The target was a glyoxalase-like domain-containing protein from bacteria: MTDSPQPARKPNPARAGVLFYAKDPARLSAFYERILGATVLHADADHRVLKSADTQLIIHAIPEQYSRDIVIASPPKAREEQAIKPFFTVASLEDAERAAEQCGGRAAGPVWPGPGMRVRNFCDPEGNIVHLREMLPG

The starting antibody Fv, with its heavy chain (HC) and light chain (LC) each numbered sequentially, was: VH: QVQLQQSGPRLVRPSQTLSLTCAISGDSISSKLSSWNWIRQSPSRGLEWLGYTYYNGEEFNDYAVSVKSRITVNPDTSRNQFTLQLNSVTPEDTALYYCARDSFPLPFDYWGQGTLVTVSS VL: QSALTQPASVSGSPGQSITISCTGTSSDIGGNDFVSWYQQHPDKAPKVLLYYVNKRPSGVSSRFSGSKSGNTASLTISGLQAEDQADYHCSSRFMDEAFVFGGGTKLTVL

Here is the predicted structure of the unmutated complex.
């Protein structure tokens, strides 16, 4: 039992995050909410902030003056020659595949091995390729 | 049981296109669990992975850097088969060509019978 | 460059044990547990013998074992038999990168 005020706890160490620019922020948010089980920390017309177990995502609308010239295919074509491929950890690649299909995305290749994990590329509703991984026991 | 049956010409002239087909029985080209690969073997280079196709309603591919500018691997879902096309061949492309299934966690668990392709004038 | 180096040949007598090495880089072998071995008899396609360094598919004899130390993976065959005479290939793959193979080792049973 404390009889006096305790000093404020120091914040956790800095964490990495990903910012996506999107033509349809709500649709893209729904995809990551489902596959990552992410909590929405903030949402408005222009952006959403998501928190998963191990990272934060910001999904920001592409400014209208630029987005009107961008066409997202339906279904979306995977982007070619990405210089950066974000990765996220999921509990199950099979569950992630089902959730992705319900939210306008899909798996973008077979399952591959990694150190203590299974990995697979996924295509989100705007054609971004992301790397999902499932940690194996032991 | 899974079987991979190869077909295609055994002699190809330099500068032409090498085309091979791998027919699948006992599994589906549309399997979400498997990629469908081409691997070749020569005395000077040993086994060399060339590339794969993966099909789950859309086609996804990757190719070895050494052949990437000349190769395509495509699924044919109506015939449950996949193909290799290697353009602009030279005698260095002479090899025994195999198709193989890669199904995590067991890599290349089924192989075709092999097709010896000679590139010669 | 050629990612994996194997000896060109190795020999042993029936009943002995032999080891075939496969040396690569820290990304190919050292920090990567997805190392596989294939057995290839003359005029036959390769057959997967080990995966994940030391796991045996169903139907592969326990005489075949694998290990890894540093940047070198090893295939050990105990109790050599005449039917073990074949070519042996190692391979590895890191994540979604390309598969790489060793140059192969011809095993002669004397």
């Amino acid at each position: 039992m404390t009889d006096s005020p305790q000093p404020a706890r120091k914040p956790n160490p800095a964490r990495a995050g990903v910012l996506f620019y999107a033509k349809d922020p709500a649709r893209l948010s729904a995809f990551y909410e489902r596959i990552l089980g992410a909590t929405v920390l903030h949402a408005d017309a222009d952006h959403r902030v998501l928190k998963s177990a191990d990272t934060q995502l910001i999904i920001h609308a592409i400014p209208e003056q630029y987005s009107r010239d961008i066409v997202i295919a339906s279904p979306p074509k995977a982007r070619e020659e990405q210089a950066i491929k974000p990765f996220f950890t999921v509990a199950s690649l099979e569950d992630a595949e089902r959730a992705a299909e319900q939210c306008g995305g899909r798996a973008a290749g077979p399952v591959w091995p990694g150190p203590g994990m299974r990995v697979r590329n996924f295509c989100d509703p705007e054609g971004n390729i992301v790397h999902l991984r499932e940690m194996l026991p032991g | 049981q899974v079987q991979l049956q190869q077909s295609g010409p055994r002699l190809v002239r330099p500068s032409q296109t090498l085309s091979l087909t791998c027919a699948i029985s006992g599994d589906s080209i549309s399997s979400k669990l498997s990629s469908w690969n081409w691997i070749r073997q020569s005395p000077s280079r040993g086994l060399e992975w060339l590339g794969y196709t993966y099909y789950n309603g859309e086609e996804f591919n990757d190719y070895a850097v050494s052949v990437k500018s000349r190769i395509t691997v495509n699924p044919d879902t109506s015939r449950n088969q996949f193909t290799l096309q290697l353009n602009s061949v030279t005698p260095e492309d002479t090899a025994l060509y195999y198709c193989a299934r890669d199904s995590f966690p067991l890599p290349f668990d089924y192989w075709g019978q092999g097709t010896l392709v000679t590139v010669s004038s | 460059q050629s990612a994996l180096t194997q000896p060109a040949s190795v020999s042993g007598s029936p009943g002995q044990s032999i080891t075939i090495s496969c040396t690569g880089t820290s990304s190919d072998i050292g920090g990567n547990d997805f190392v596989s071995w294939y057995q290839q008899h003359p005029d036959k396609a390769p057959k997967v013998l080990l995966y994940y360094v030391n796991k045996r598919p169903s139907g592969v004899s326990s005489r075949f074992s694998g290990s890894k130390s540093g940047n070198t993976a090893s295939l050990t065959i105990s109790g050599l038999q005449a039917e073990d005479q074949a070519d042996y290939h190692c391979s590895s793959r890191f994540m979604d990168e390309a598969f790489v193979f060793g140059g192969g080792t011809k095993l002669t049973v004397l």

All the structures and binding outcomes here were predicted by computation, and none was measured.

The first mutant, LC R93Y, ranked lower than the starting design, which served as the reference. The arginine, in CDR-L3, had rested against target W112. With tyrosine there, the antibody could not be placed reliably on the target, so there were no new contacts to inspect. Perhaps a rigid ring fitted less easily beside the tryptophan than a flexible chain did.

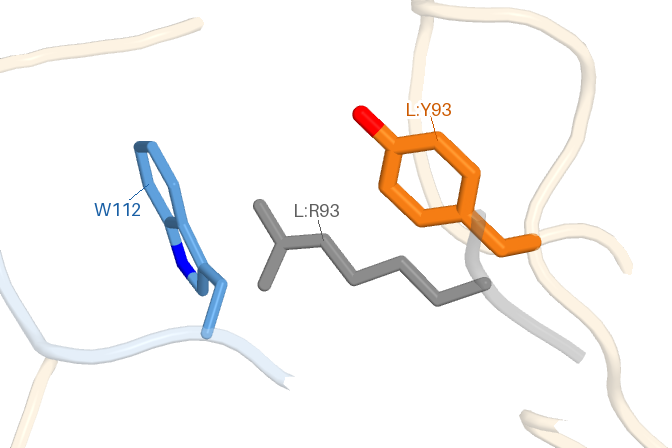
LC R93Y is overlaid on the reference pose beside target W112, with the old side chain gray, the new one orange and the target blue. These views use one predicted model apiece and draw its polar contacts as dashes; the description keeps to bonds found in a majority of the models.

LC G31R left the prediction about level, and the reference was kept. Glycine and arginine alike only grazed target P115 from CDR-L1, suggesting a tolerant spot at the rim. Elsewhere, HC E58 picked up target P75 and HC F60 picked up target R106, to no evident benefit.

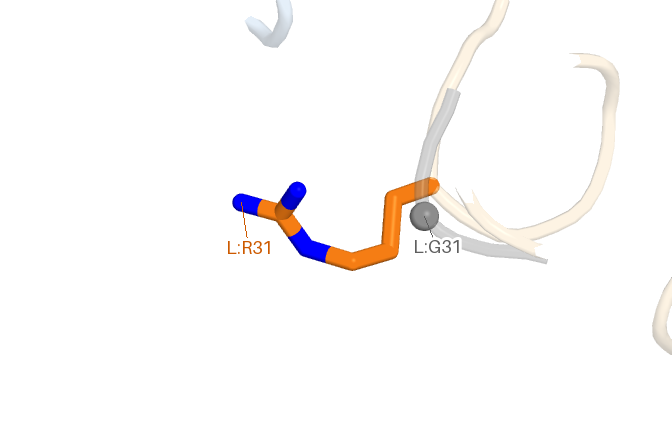
LC G31R is shown with no target residue near enough to draw.

HC F104D brought a predicted loss. From CDR-H3, the phenylalanine had lain against target V111, W112, P113 and R118, whereas the aspartate mutant had no dependable pose. Even with an arginine nearby, a small charged group was probably a poor match for this largely nonpolar patch.

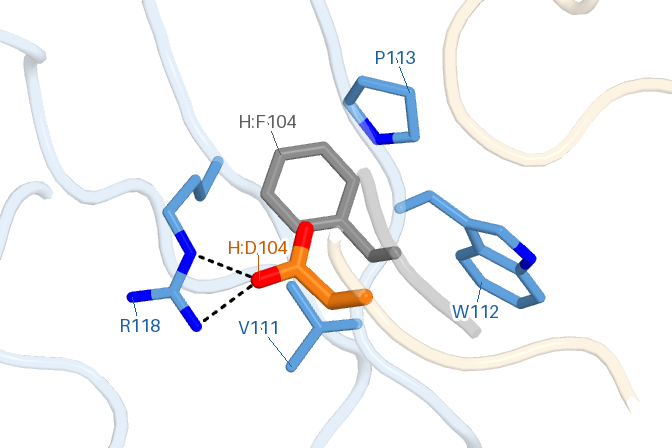
HC F104D appears with target V111, W112, P113 and R118.

In CDR-H2, HC N56F came out behind in the prediction. The asparagine had formed a hydrogen bond to the backbone of target A107. A phenylalanine side chain cannot make that bond and needs more room. Either could have mattered, but the mutant's placement was too uncertain to tell.

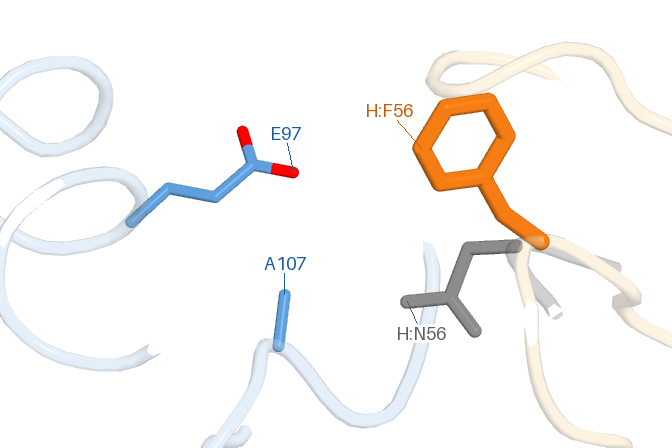
HC N56F is drawn beside target E97 and A107.

HC F104V ranked below the reference. The ring's contacts with target V111, W112, P113 and R118 gave way to an unresolved binding mode. Valine is nonpolar but short, so hydrophobic character alone was apparently not enough here.

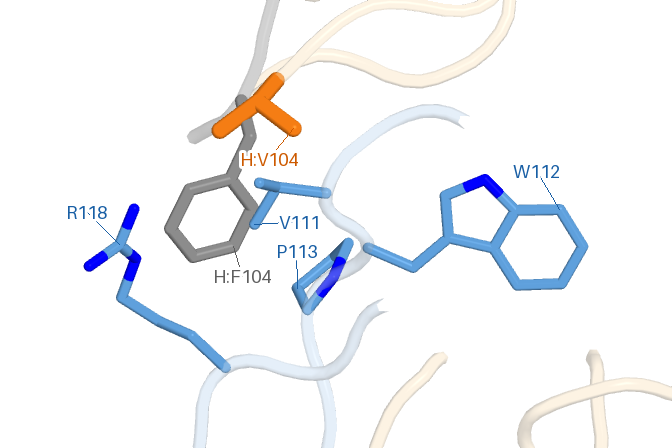
HC F104V is seen against target V111, W112, P113 and R118.

For HC F60A+F104W, the result was a predicted loss. HC F60 had touched target A108, HC F104 had covered the patch around target W112, and the mutant yielded no trustworthy complex. Alanine may have left a gap, or tryptophan may have been too bulky; the pair did not separate these possibilities.

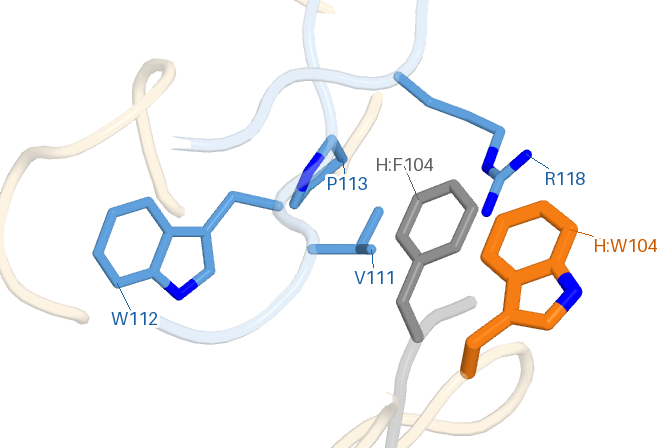
HC F104W is overlaid on the reference pose with target V111, W112, P113 and R118.

The CDR-H1 replacement HC S35Y ranked lower. The small serine had sat against target P110, and with tyrosine no convincing pose emerged. Crowding was a plausible cause, since a large ring had to fit where serine already reached the target.

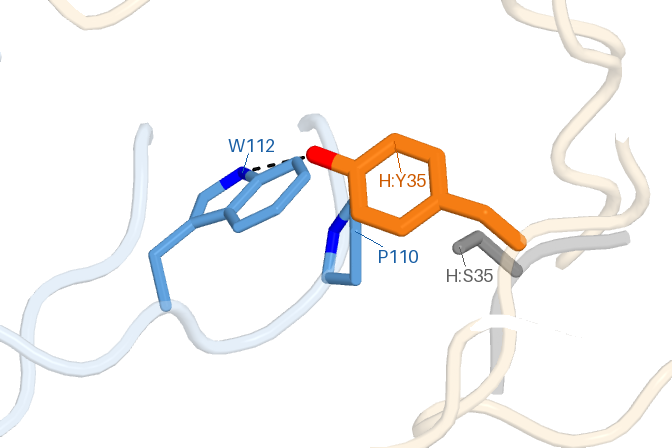
HC S35Y is shown near target P110 and W112.

HC E58N fell behind in the prediction. The CDR-H2 glutamate had made a salt bridge with target R106, which a neutral asparagine could not reproduce. The mutant's contacts could not be assigned reliably, but the result suggested that negative charge was useful here.

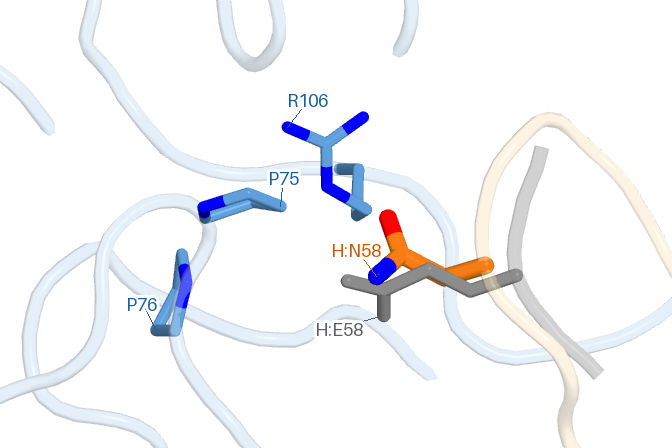
HC E58N appears alongside target P75, P76 and R106.

LC R93M+M95H gave a predicted loss, so the starting design remained the reference. LC R93 had leaned on target W112, while LC M95 had touched target V119 and shared a backbone-to-backbone hydrogen bond with target P113. Histidine could in principle keep that bond, but without a credible pose it was unclear what had been disturbed, or by which replacement.

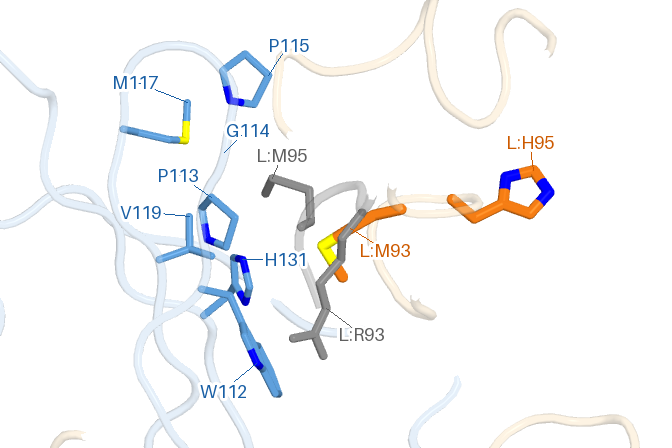
LC R93M+M95H is overlaid on the reference pose near target residues including W112, P113 and V119.

HC D102F produced a predicted gain and became the reference. The CDR-H3 aspartate had only brushed target W112, whereas phenylalanine packed against it. An aromatic ring likely suited the tryptophan's broad surface better than a carboxylate, which is costly to remove from water.

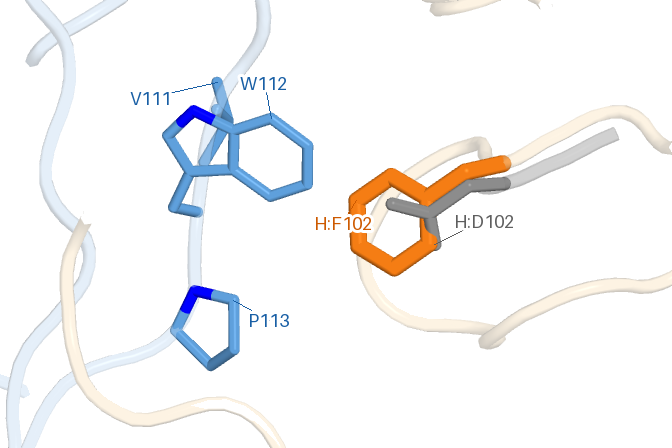
HC D102F is drawn with target V111, W112 and P113.

On that background, HC F104Y ranked higher and was carried forward too. Tyrosine kept the phenylalanine's contacts with target V111, W112, P113 and R118, consistent with a six-membered ring suiting this patch. Elsewhere, HC E58 gained a hydrogen bond to the backbone of target A78. The local contacts did not explain the advantage of the added hydroxyl.

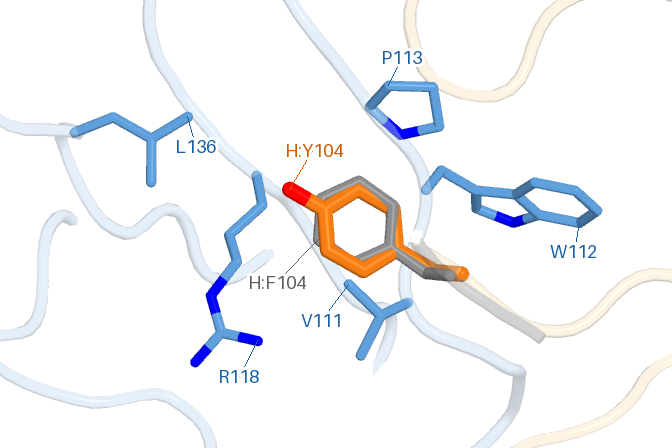
HC F104Y is shown among target V111, W112, P113, R118 and L136.

With HC Y104N came a large predicted loss. The tyrosine had spanned the patch from target V111 to P113, along with R118, and the asparagine mutant could not be positioned with confidence. A polar group without the ring seemed unable to stand in for that packing, and the reference kept its tyrosine.

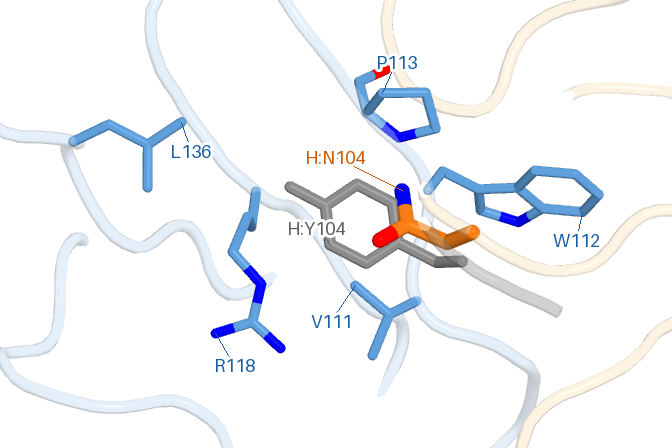
HC Y104N appears among target V111, W112, P113, R118 and L136.

HC F60Y+F102D came out behind in the prediction and was set aside. HC Y60 kept target A108 and added R106 and C123, while LC N32 and LC Y52 reached target P115 and P113, respectively. However, HC D102 lost the packing against target W112, and HC E58 lost its bonds to target R106 and A78. Undoing the earlier favorable replacement probably contributed, although the effect of HC F60Y alone remained unknown.

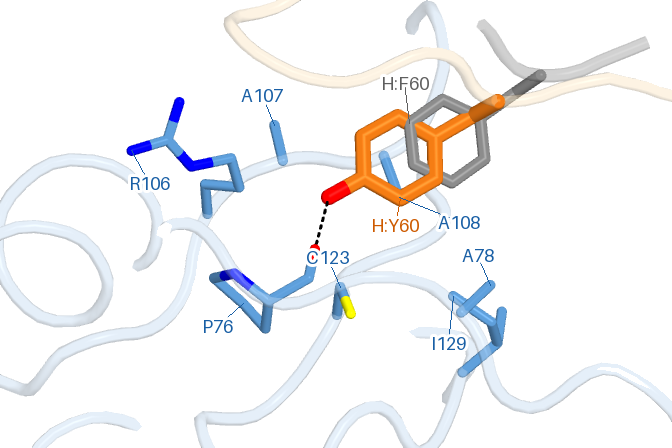
HC F60Y is seen with target residues including R106, A108 and C123.

HC E58Q+F60R ranked far lower than the reference. Glutamine stayed against target K77 but exchanged the R106 salt bridge and A78 backbone bond for packing and a backbone hydrogen bond at target P75. HC R60 still touched target A108. Among other shifts, HC Y52 left target W112 and HC K32 gained a salt bridge to target E97. Removing an acid and adding a base near target K77 and R106 may have been electrostatically unfavorable, though neither replacement was tested alone.

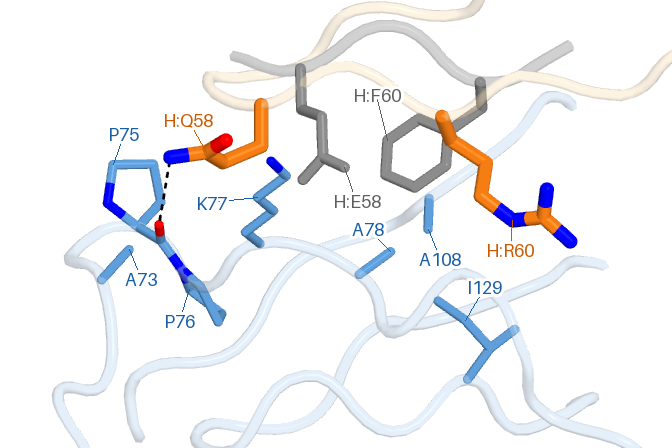
HC E58Q+F60R is shown with target residues including P75, K77, A78 and A108.

HC G57L came out ahead in the prediction and joined the reference. Glycine had made no lasting contact from this CDR-H2 position, but leucine reached target P75 and R106. Next door, HC E58 added a salt bridge to target K77 and packing against target R106. Leucine plausibly filled unused space beside the proline ring and the nonpolar stem of the arginine.

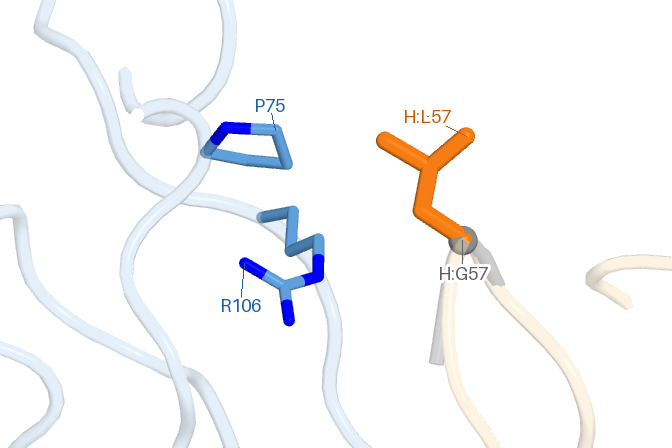
HC G57L is drawn beside target P75 and R106.

HC L33D+E58D yielded a predicted gain, and both replacements were kept. At HC 33, aspartate merely skimmed target P110, as leucine had. The shorter acid at HC 58 retained the salt bridge to target K77 but gave up target R106 and A78, while HC F60 gained packing against target R106 and C123. The R106 salt bridge thus appeared dispensable in this setting. The contacts did not reveal which replacement supplied the benefit.

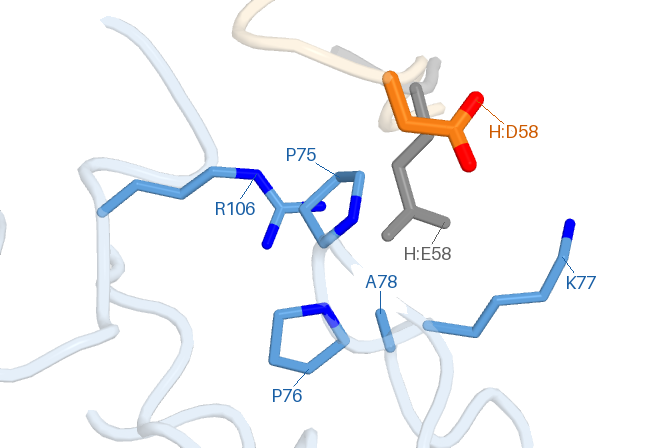
HC E58D appears with target P75, P76, K77, A78 and R106.

HC D58V+Y104I ranked lower, leaving the reference unchanged. Valine traded the salt bridge with target K77 for contact with P75, and isoleucine held target V111 and P113 but lost W112 and R118. Some contacts appeared elsewhere, including HC F102 with target P110, but HC Y52, N56 and L57 lost links to target W112, R106 and P75, respectively. The missing charge, the missing ring or both could have been responsible.

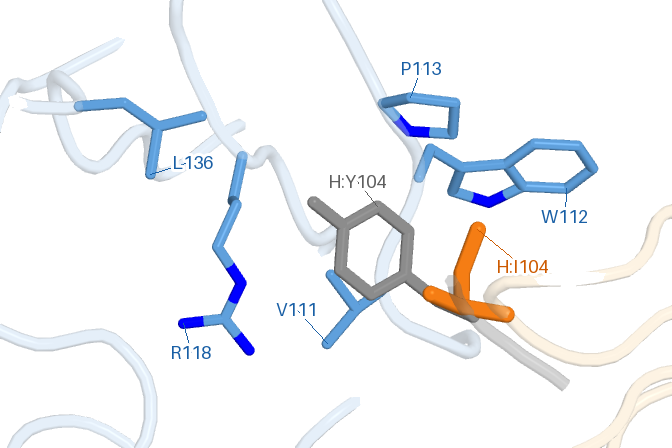
HC Y104I is seen with target V111, W112, P113, R118 and L136.

The best design overall carried HC L33D+G57L+E58D+D102F+F104Y. It ranked far higher than the start, and its interface was predicted with confidence.

Its sequence was: VH: QVQLQQSGPRLVRPSQTLSLTCAISGDSISSKDSSWNWIRQSPSRGLEWLGYTYYNLDEFNDYAVSVKSRITVNPDTSRNQFTLQLNSVTPEDTALYYCARFSYPLPFDYWGQGTLVTVSS VL: QSALTQPASVSGSPGQSITISCTGTSSDIGGNDFVSWYQQHPDKAPKVLLYYVNKRPSGVSSRFSGSKSGNTASLTISGLQAEDQADYHCSSRFMDEAFVFGGGTKLTVL

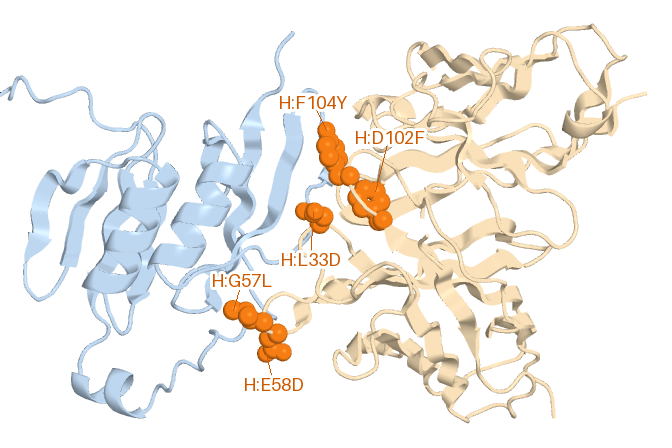
The whole final complex shows the target in pale blue, the binder in pale orange and the side chains that differ from the start as orange spheres.

Taken together, the predictions favored aromatic cover for the target strand around W112 and P113. That meant phenylalanine at HC 102 and a six-membered ring at HC 104, preferably tyrosine. In the final model, HC Y52, LC R93 and LC F99 also surrounded target W112, while LC F34 and LC Y52 met target P113.

In CDR-H2, they favored a mix of chemistries: asparagine at HC 56 to bond with the backbone of target A107, leucine at HC 57 against target P75 and R106, and an acid at HC 58 within reach of target K77 or R106. HC F60 supplied packing around target A108, though it was never varied alone. HC S35 and HC Y54 lay against target P110, and HC K32 paired with target E101.

The predictions argued against nonaromatic residues at HC 104, aspartate at HC 102, loss of the negative charge at HC 58, and bulky rings at HC 35, HC 56 or LC 93. New contacts did not by themselves bring a predicted gain: the mutants that ranked higher all preserved both the aromatic packing on target W112 and the acid facing the target's basic residues.